# Side-chain changes in a nanobody against an OmpR/PhoB-type domain

## The starting design

The starting design is a 112-residue nanobody that rests its three CDR loops and part of its framework against a bacterial OmpR/PhoB-type domain-containing protein. All structures and binding changes here are computational predictions, not observations.

Target sequence: MSMKDMDYQLHGFMIGKEIHFDIDNGRIYRLPASGTERSFIFGSIFFNGTMLQLFIYLLLHARHKKVTKDELLKNVWEENNLIPSTQRLWQVLNNLNKKLHLLGLPGDFILNMKGSGYIINYVDVTPIYYRISDLSLTSGREKE

Starting nanobody: EVQLVESGGGLVQAGGSLRLSCVASGITLSGNILAWYRQPPGNERDWVATILDDSTYYADSVKGRFTVSRDNAKNTLYLQMNSLEPEDTATYYCWDRSNDIWGQGTLVTVSS

Backbone model:
């Protein structure tokens, strides 16, 4: 997509107060709670390419409106030169739901509104952006 | 400009019922995805129910006890709460997800 309409690049999302989805590294993790070592064991889960793109799409587009099955197949599969399949969508969604459950998110975090589409059924989702100019400053060591 | 106003909260004994209302002004609720959320004291907001057109969806904890509905003529969203339990104590918020507008909340306290 053209950069003419945007000065910002999406970095990830905060989900609730304690979960960070890091798009650049393809991972999601629970920020450490004070005083427990066990949160580190379950705090970082990695996504494959299609699951990553599916989750990004849902978090961007399904927080305020529904997103249909056909919309997901088009934007996550077809536009990435992948063969779309309802069965593959279900498999990826099921695996995504399992990963989110491991982080303690509710089973209805992604709600299937039968025959209508999907929504993100969680309100505390905050996108994190970097400005494009700030990214160019970090790409080299020549600038302060 | 635009607001949602909840009412109908209060103190009720366990096993009792309450009906919450959420009246919209400045926007029309028809065709929008509407929801009820609740925030128990000291906790995060929990999903309660969602309605789109004639389709309704409920959290497992309230299914069979709560009913979400709307009256498009009155531009009002309702939550009928039956068989209330102390764990239903929370501030209840209505949300027009389609426009991303929240009400201010109405407190429901369920005593044993």
């Amino acid at each position: 997509m053209s950069m003419k309409d945007m000065d910002y690049q999406l970095h990830g999302f905060m989900i609730g107060k304690e979960i960070h989805f890091d798009i650049d590294n393809g991972r999601i993790y629970r920020l450490p709670a004070s005083g427990t070592e066990r949160s580190f064991i379950f705090g970082s889960i990695f996504f494959n390419g299609t699951m990553l793109q599916l989750f990004i799409y849902l978090l961007l587009h399904a927080r305020h409106k529904k997103v249909t099955k056909d919309e997901l197949l088009k934007n996550v599969w077809e536009e990435n030169n992948l063969i779309p399949s309802t069965q593959r969508l279900w498999q990826v969604l099921n695996n995504l739901n399992k990963k989110l459950h491991l982080l303690g998110l509710p089973g209805d975090f992604i709600l299937n509104m039968k025959g209508s589409g999907y929504i993100i059924n969680y309100v505390d989702v905050t996108p994190i952006y970097y400005r494009i100019s700030d990214l160019s400053l970090t790409s080299g060591r020549e600038k302060e | 400009e635009v607001q949602l106003v909840e009412s109908g909260g209060g103190l009720v004994q366990a096993g009792g019922s309450l009906r919450l209302s959420c009246v919209a002004s400045g926007i029309t609720l028809s065709g929008n995805i509407l929801a009820w959320y609740r925030q128990p004291p000291g906790n995060e907001r929990d999903w309660v129910a969602t309605i789109l057109d004639d389709s309704t969806y409920y959290a497992d904890s309230v299914k069979g006890r709560f009913t979400v509905s709307r009256d498009n003529a009155k531009n009002t969203l309702y939550l009928q709460m039956n068989s209330l339990e102390p764990e239903d104590t929370a501030t209840y918020y209505c949300w027009d997800r389609s426009n991303d507008i929240w009400g201010q909340g109405t407190l429901v306290t369920v005593s044993s």

Numbering runs sequentially along each chain, without an antibody scheme. In CDR1, I33 meets target K65. In CDR2, L52 and Y57 lie against target M113. In CDR3, R97 hydrogen-bonds to the target backbone at R63 and I120. Nanobody Y37, W95 and W102 gather around target V123, while framework W47 covers target D108, L111 and N121.

Each candidate is made from, and compared with, the best design so far.

## S98E

With S98E, the candidate ranks far lower. This CDR3 serine only grazes target H64, and the glutamate version cannot be placed reliably on the target, so contacts do not explain the drop.

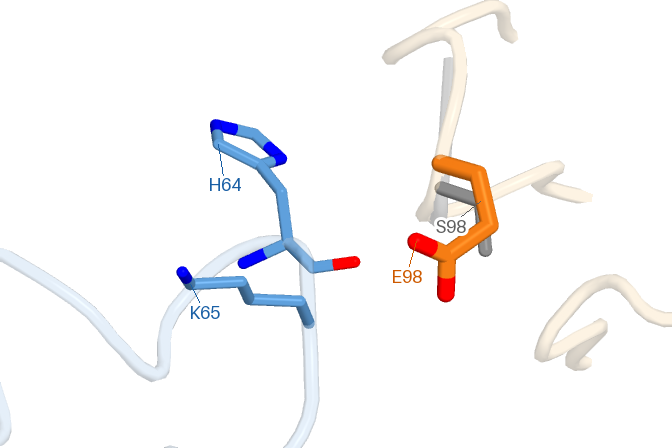
S98E laid onto the earlier pose near target H64 and K65, with the old side chain gray, the new one orange and target residues blue. Throughout, dashed lines are the polar contacts of just the one model drawn; the text goes by what most predictions agree on, which may be fewer bonds.

## Y57V and D100T

Together, Y57V and D100T give a far better predicted binder, and both are carried forward. In CDR2, valine keeps tyrosine's contacts with target L111 and M113. In CDR3, threonine removes a negative charge and touches target H64 more lightly.

Nanobody I33 now reaches target I119, and nanobody T50 meets target M113 and hydrogen-bonds to N121, although framework Y37 and E44 lose hydrogen bonds. A compact valine may let the hydrophobic surfaces settle closer, but neither change can be credited alone.

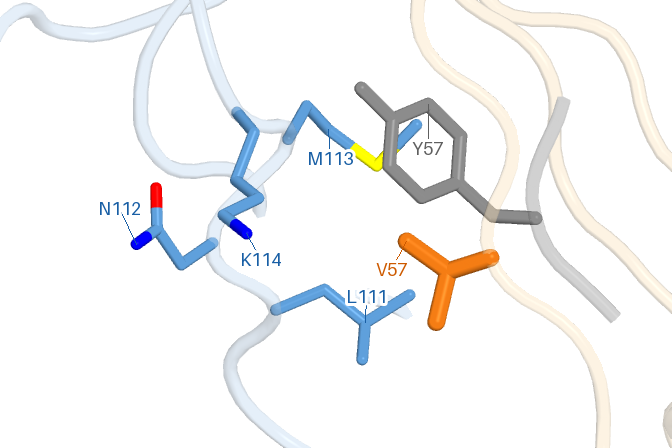
Y57V beside target L111 and M113.

## R97L

Predicted affinity is far lower after R97L. In the best design so far, this CDR3 arginine hydrogen-bonds to the backbone of target R63, I120 and Y122. Leucine's side chain cannot do so, and only its backbone bond to target H64 remains. The site appears to favor a polar tip.

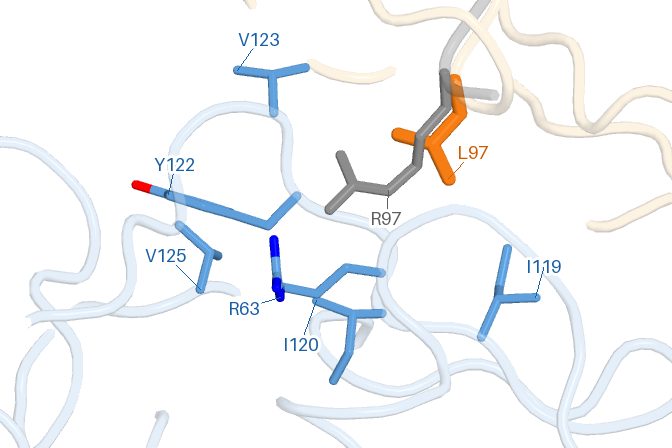
R97L near target R63, I120 and Y122.

## I33L and S55G

The candidate with I33L and S55G ranks lower. In CDR1, leucine keeps target I119 but trades K65 for H64. In CDR2, glycine loses serine's hydrogen bond to the target K114 backbone and most of its contact with M113. Nanobody D53 also loses its salt bridge to target K66. Either change could be responsible.

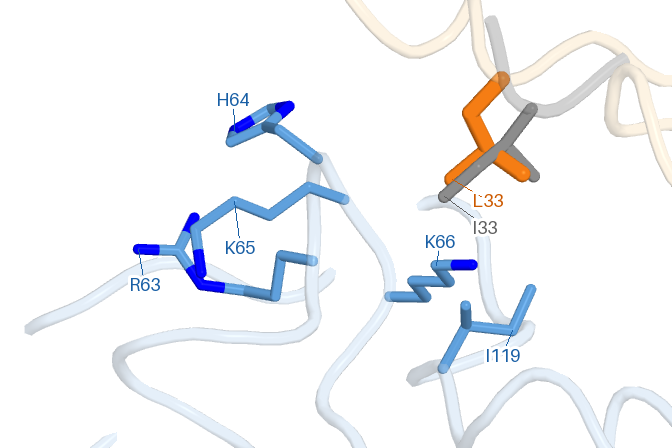
I33L near target H64, K65 and I119.

## L52F

L52F makes a far poorer predicted binder. The CDR2 leucine fits among target K66, M113 and S116. A rigid aromatic ring may be too large there, although the candidate has no dependable pose to confirm this.

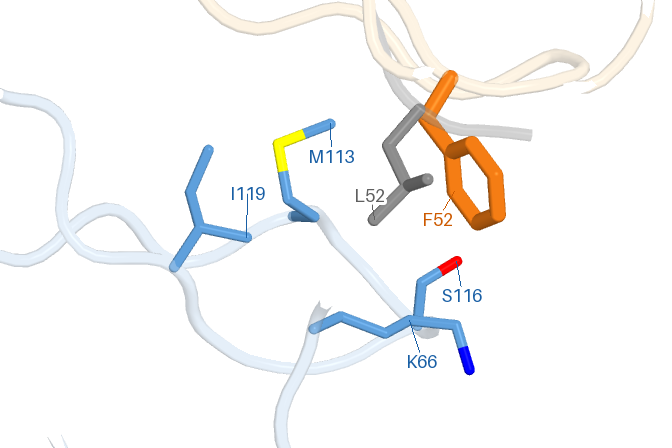
L52F among target K66, M113 and S116.

## R97K and S98D

Combining R97K with S98D leaves predicted affinity far lower. Both original CDR3 residues hydrogen-bond to target backbone, the serine at H64. Lysine keeps arginine's charge without its broad, flat tip, and aspartate adds a negative charge. The resulting pose is too uncertain to show their contacts.

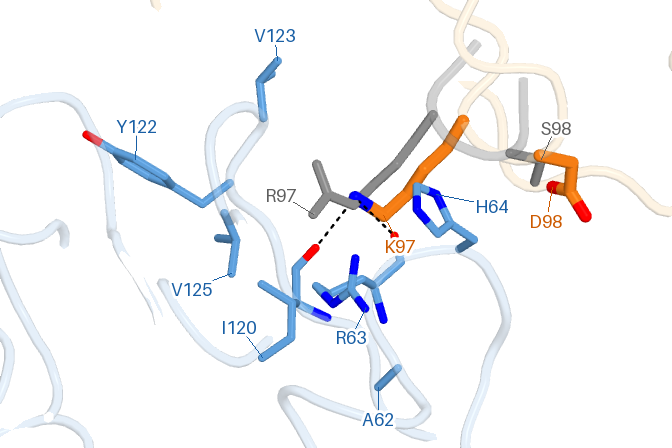
R97K and S98D near target R63, H64, I120 and Y122.

## S55E and V57M

With S55E and V57M, the candidate ranks far lower. Both short CDR2 side chains flank target M113, and both replacements are longer. Crowding is plausible, but no reliable complex emerges.

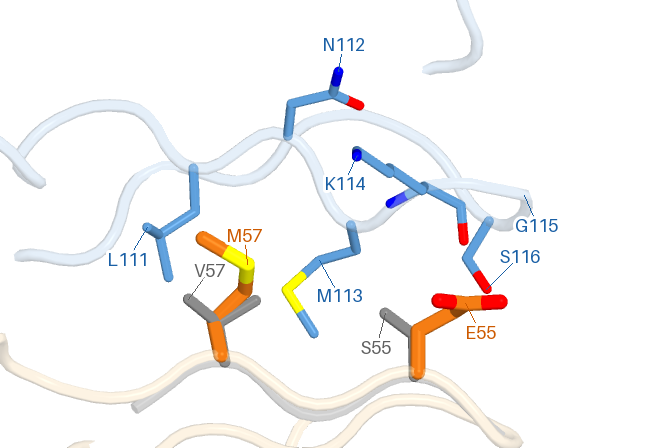
V57M and S55E near target L111, M113 and K114.

## R97Y

Predicted affinity is higher with R97Y, which joins Y57V and D100T in the best design so far. Tyrosine gives up arginine's bonds to target R63 and I120 but keeps those to H64 and the Y122 backbone. It adds a hydrogen bond to target N121 and lies along N121, Y122 and V123. A ring with a hydroxyl seems to suit this stretch by supplying both surface contact and polarity.

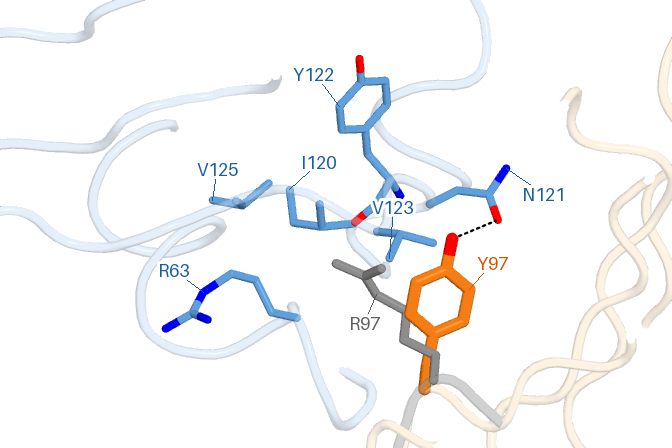
R97Y beside target N121, Y122 and V123.

## S55T and Y97K

S55T with Y97K yields a far poorer predicted binder. Lysine recovers arginine's bonds to the target backbone but loses the ring's contacts along target N121 to V123. Threonine stays against target M113 without bonding to K114. Either loss may matter, and the restored bonds do not rescue the pair.

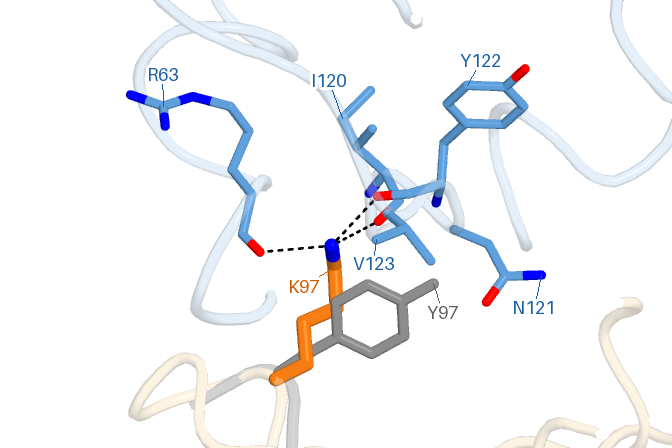
Y97K near target R63, I120, N121 and Y122.

## L52F in the presence of Y97

Applied to the design carrying Y97, L52F again ranks far lower. Phenylalanine touches target K66 and S116 but loses M113. Its nanobody neighbor D53 loses both the salt bridge to target K66 and a hydrogen bond to S116, suggesting that the ring disturbs nearby polar contacts.

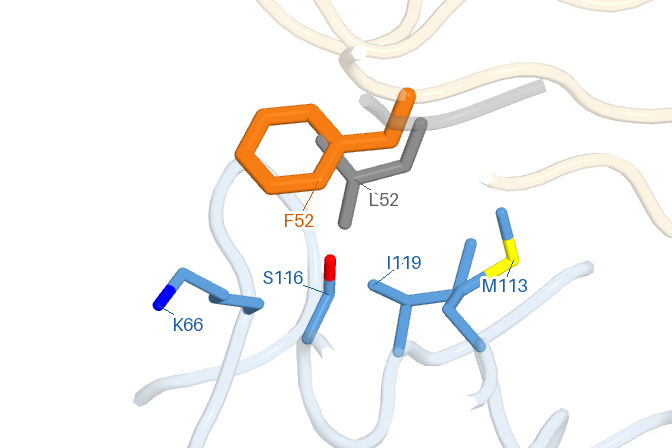
L52F beside target K66, M113, S116 and I119.

## I51H and S55N

Predicted affinity is about the same with I51H and S55N, and neither is kept. Nanobody position 51 only brushes target M113 with either side chain. Asparagine reproduces serine's contacts with target M113 and the K114 backbone, which may explain the tolerance, even though nanobody Y97 loses its bond to target N121.

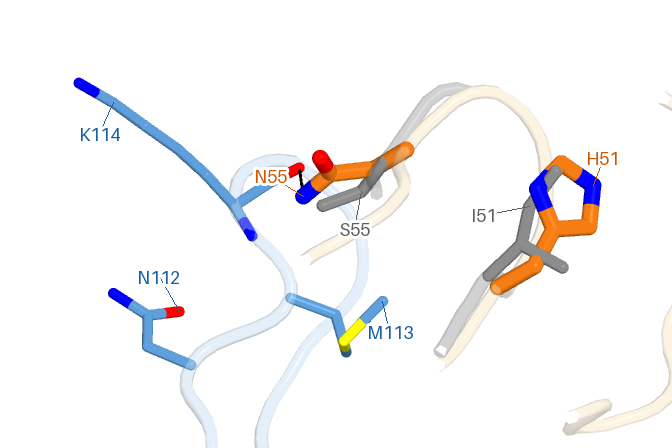
S55N and I51H near target M113 and K114.

## S55D

The S55D candidate ranks lower. Aspartate exchanges the hydrogen bond to target K114 for bonds to G115 and S116. Meanwhile, nanobody D53 loses its bond to target S116, and nanobody L52 loses target M113. The new bonds may come at the expense of the loop's existing fit.

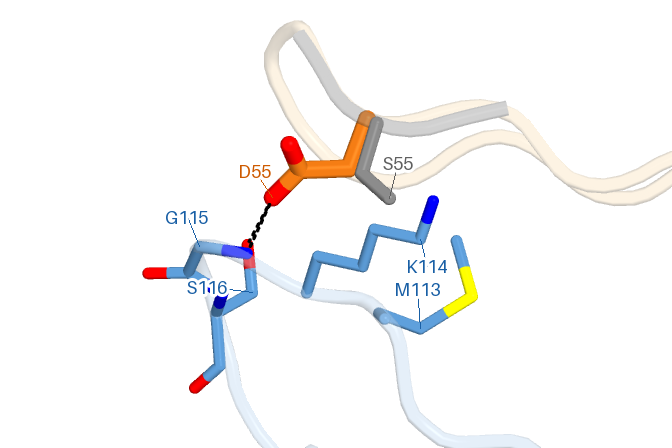
S55D beside target K114, G115 and S116.

## T50K

T50K makes predicted affinity far lower. This CDR2 threonine touches target M113 and hydrogen-bonds to N121. A long, charged lysine probably fits poorly in that space, though its placement cannot be trusted.

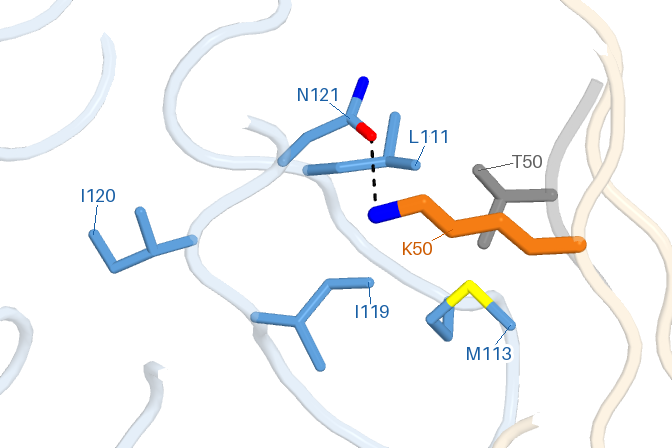
T50K near target M113, I119 and N121.

## I33F and L52F

Pairing I33F with L52F gives a far poorer predicted binder. Rings replace the aliphatic side chains facing target K65, I119, K66 and M113, and no convincing pose results. Because L52F alone already causes a large drop, the pair says little about I33F.

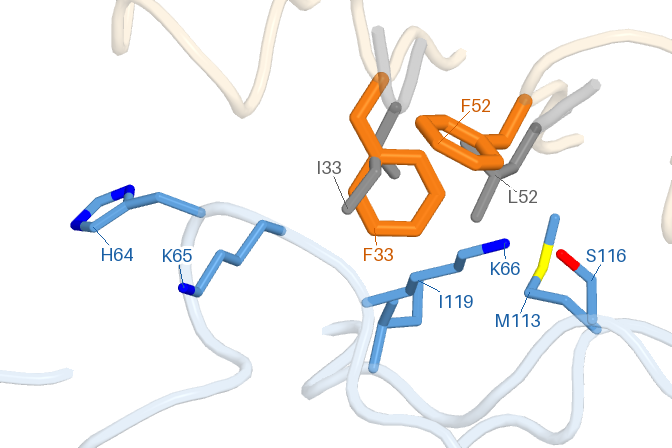
I33F and L52F near target K65, K66, M113 and I119.

## I33W

With I33W, the candidate ranks far lower. Tryptophan keeps isoleucine's contacts with target K65 and I119 and spreads onto A62, R63, H64 and I120. However, nanobody S98 loses its bond to the target H64 backbone. The added bulk may unsettle CDR3 despite covering more surface.

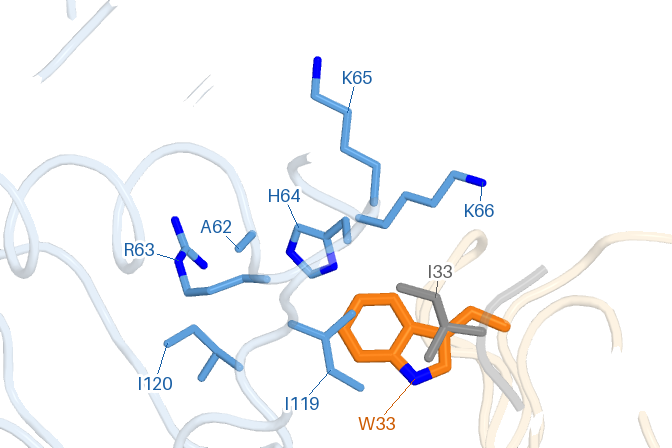
I33W among target R63, H64, K65 and I119.

## S55I

Predicted affinity is far lower for S55I. Isoleucine touches target M113 and K114 but lacks serine's hydrogen-bonding hydroxyl. Although nanobody T56 gains a backbone bond to target K114, nanobody L52 loses target M113 and S116, and the D53 salt bridge to target K66 breaks. A branched hydrophobic group apparently shifts CDR2.

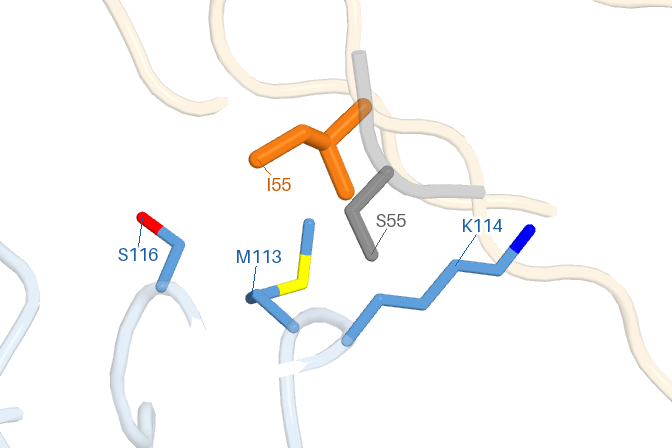
S55I near target M113, K114 and S116.

## Y97M and S98N

Y97M with S98N is a poorer predicted binder. Asparagine preserves the bond to the target H64 backbone. Methionine lies against target R63, H64 and I119, with none of tyrosine's hydrogen bonds. That loss is a plausible cause, but the changes are not tested separately.

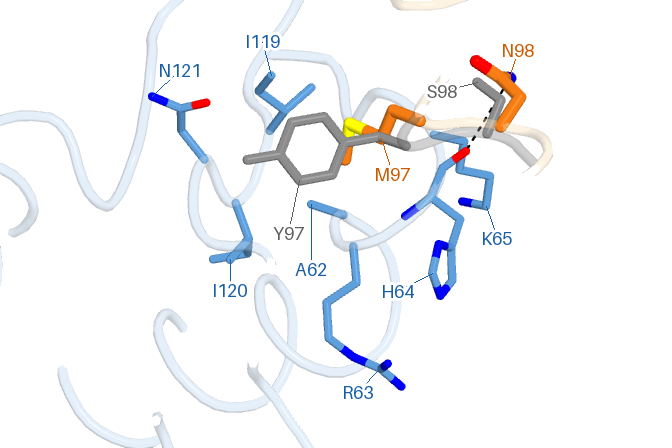
Y97M and S98N near target R63, H64, I119 and N121.

## The final design and what the target favors

The best design overall carries Y57V, R97Y and D100T. It ranks far higher than the start, and its interface is predicted with confidence.

Final nanobody: EVQLVESGGGLVQAGGSLRLSCVASGITLSGNILAWYRQPPGNERDWVATILDDSTVYADSVKGRFTVSRDNAKNTLYLQMNSLEPEDTATYYCWDYSNTIWGQGTLVTVSS

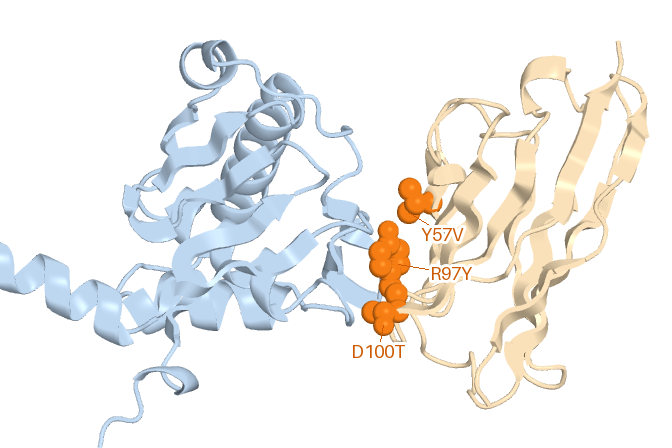
The final complex, with the target pale blue, the nanobody pale orange and side chains that differ from the start as orange spheres.

Around target L111 and M113, the predictions favor a compact CDR2: threonine at 50, leucine at 52 and valine at 57, the last tested only together with threonine at 100 in CDR3. Nanobody position 55 seems to need a small, neutral side chain that bonds to the target K114 backbone, leaving nanobody D53 paired with target K66.

Along target N121 to V123, they favor the ring and hydroxyl of nanobody Y97, accompanied by the untested aromatics Y37, W47, W95 and W102. Nanobody I33 supplies a moderately sized hydrophobic contact with target I119, and nanobody S98 a small polar partner for target H64.

The predictions argue against large rings at nanobody positions 33 and 52, lysine at 50, acidic residues at 55 and 98, and purely hydrophobic side chains at 55 and 97. They favor new contacts that leave the neighboring ones intact.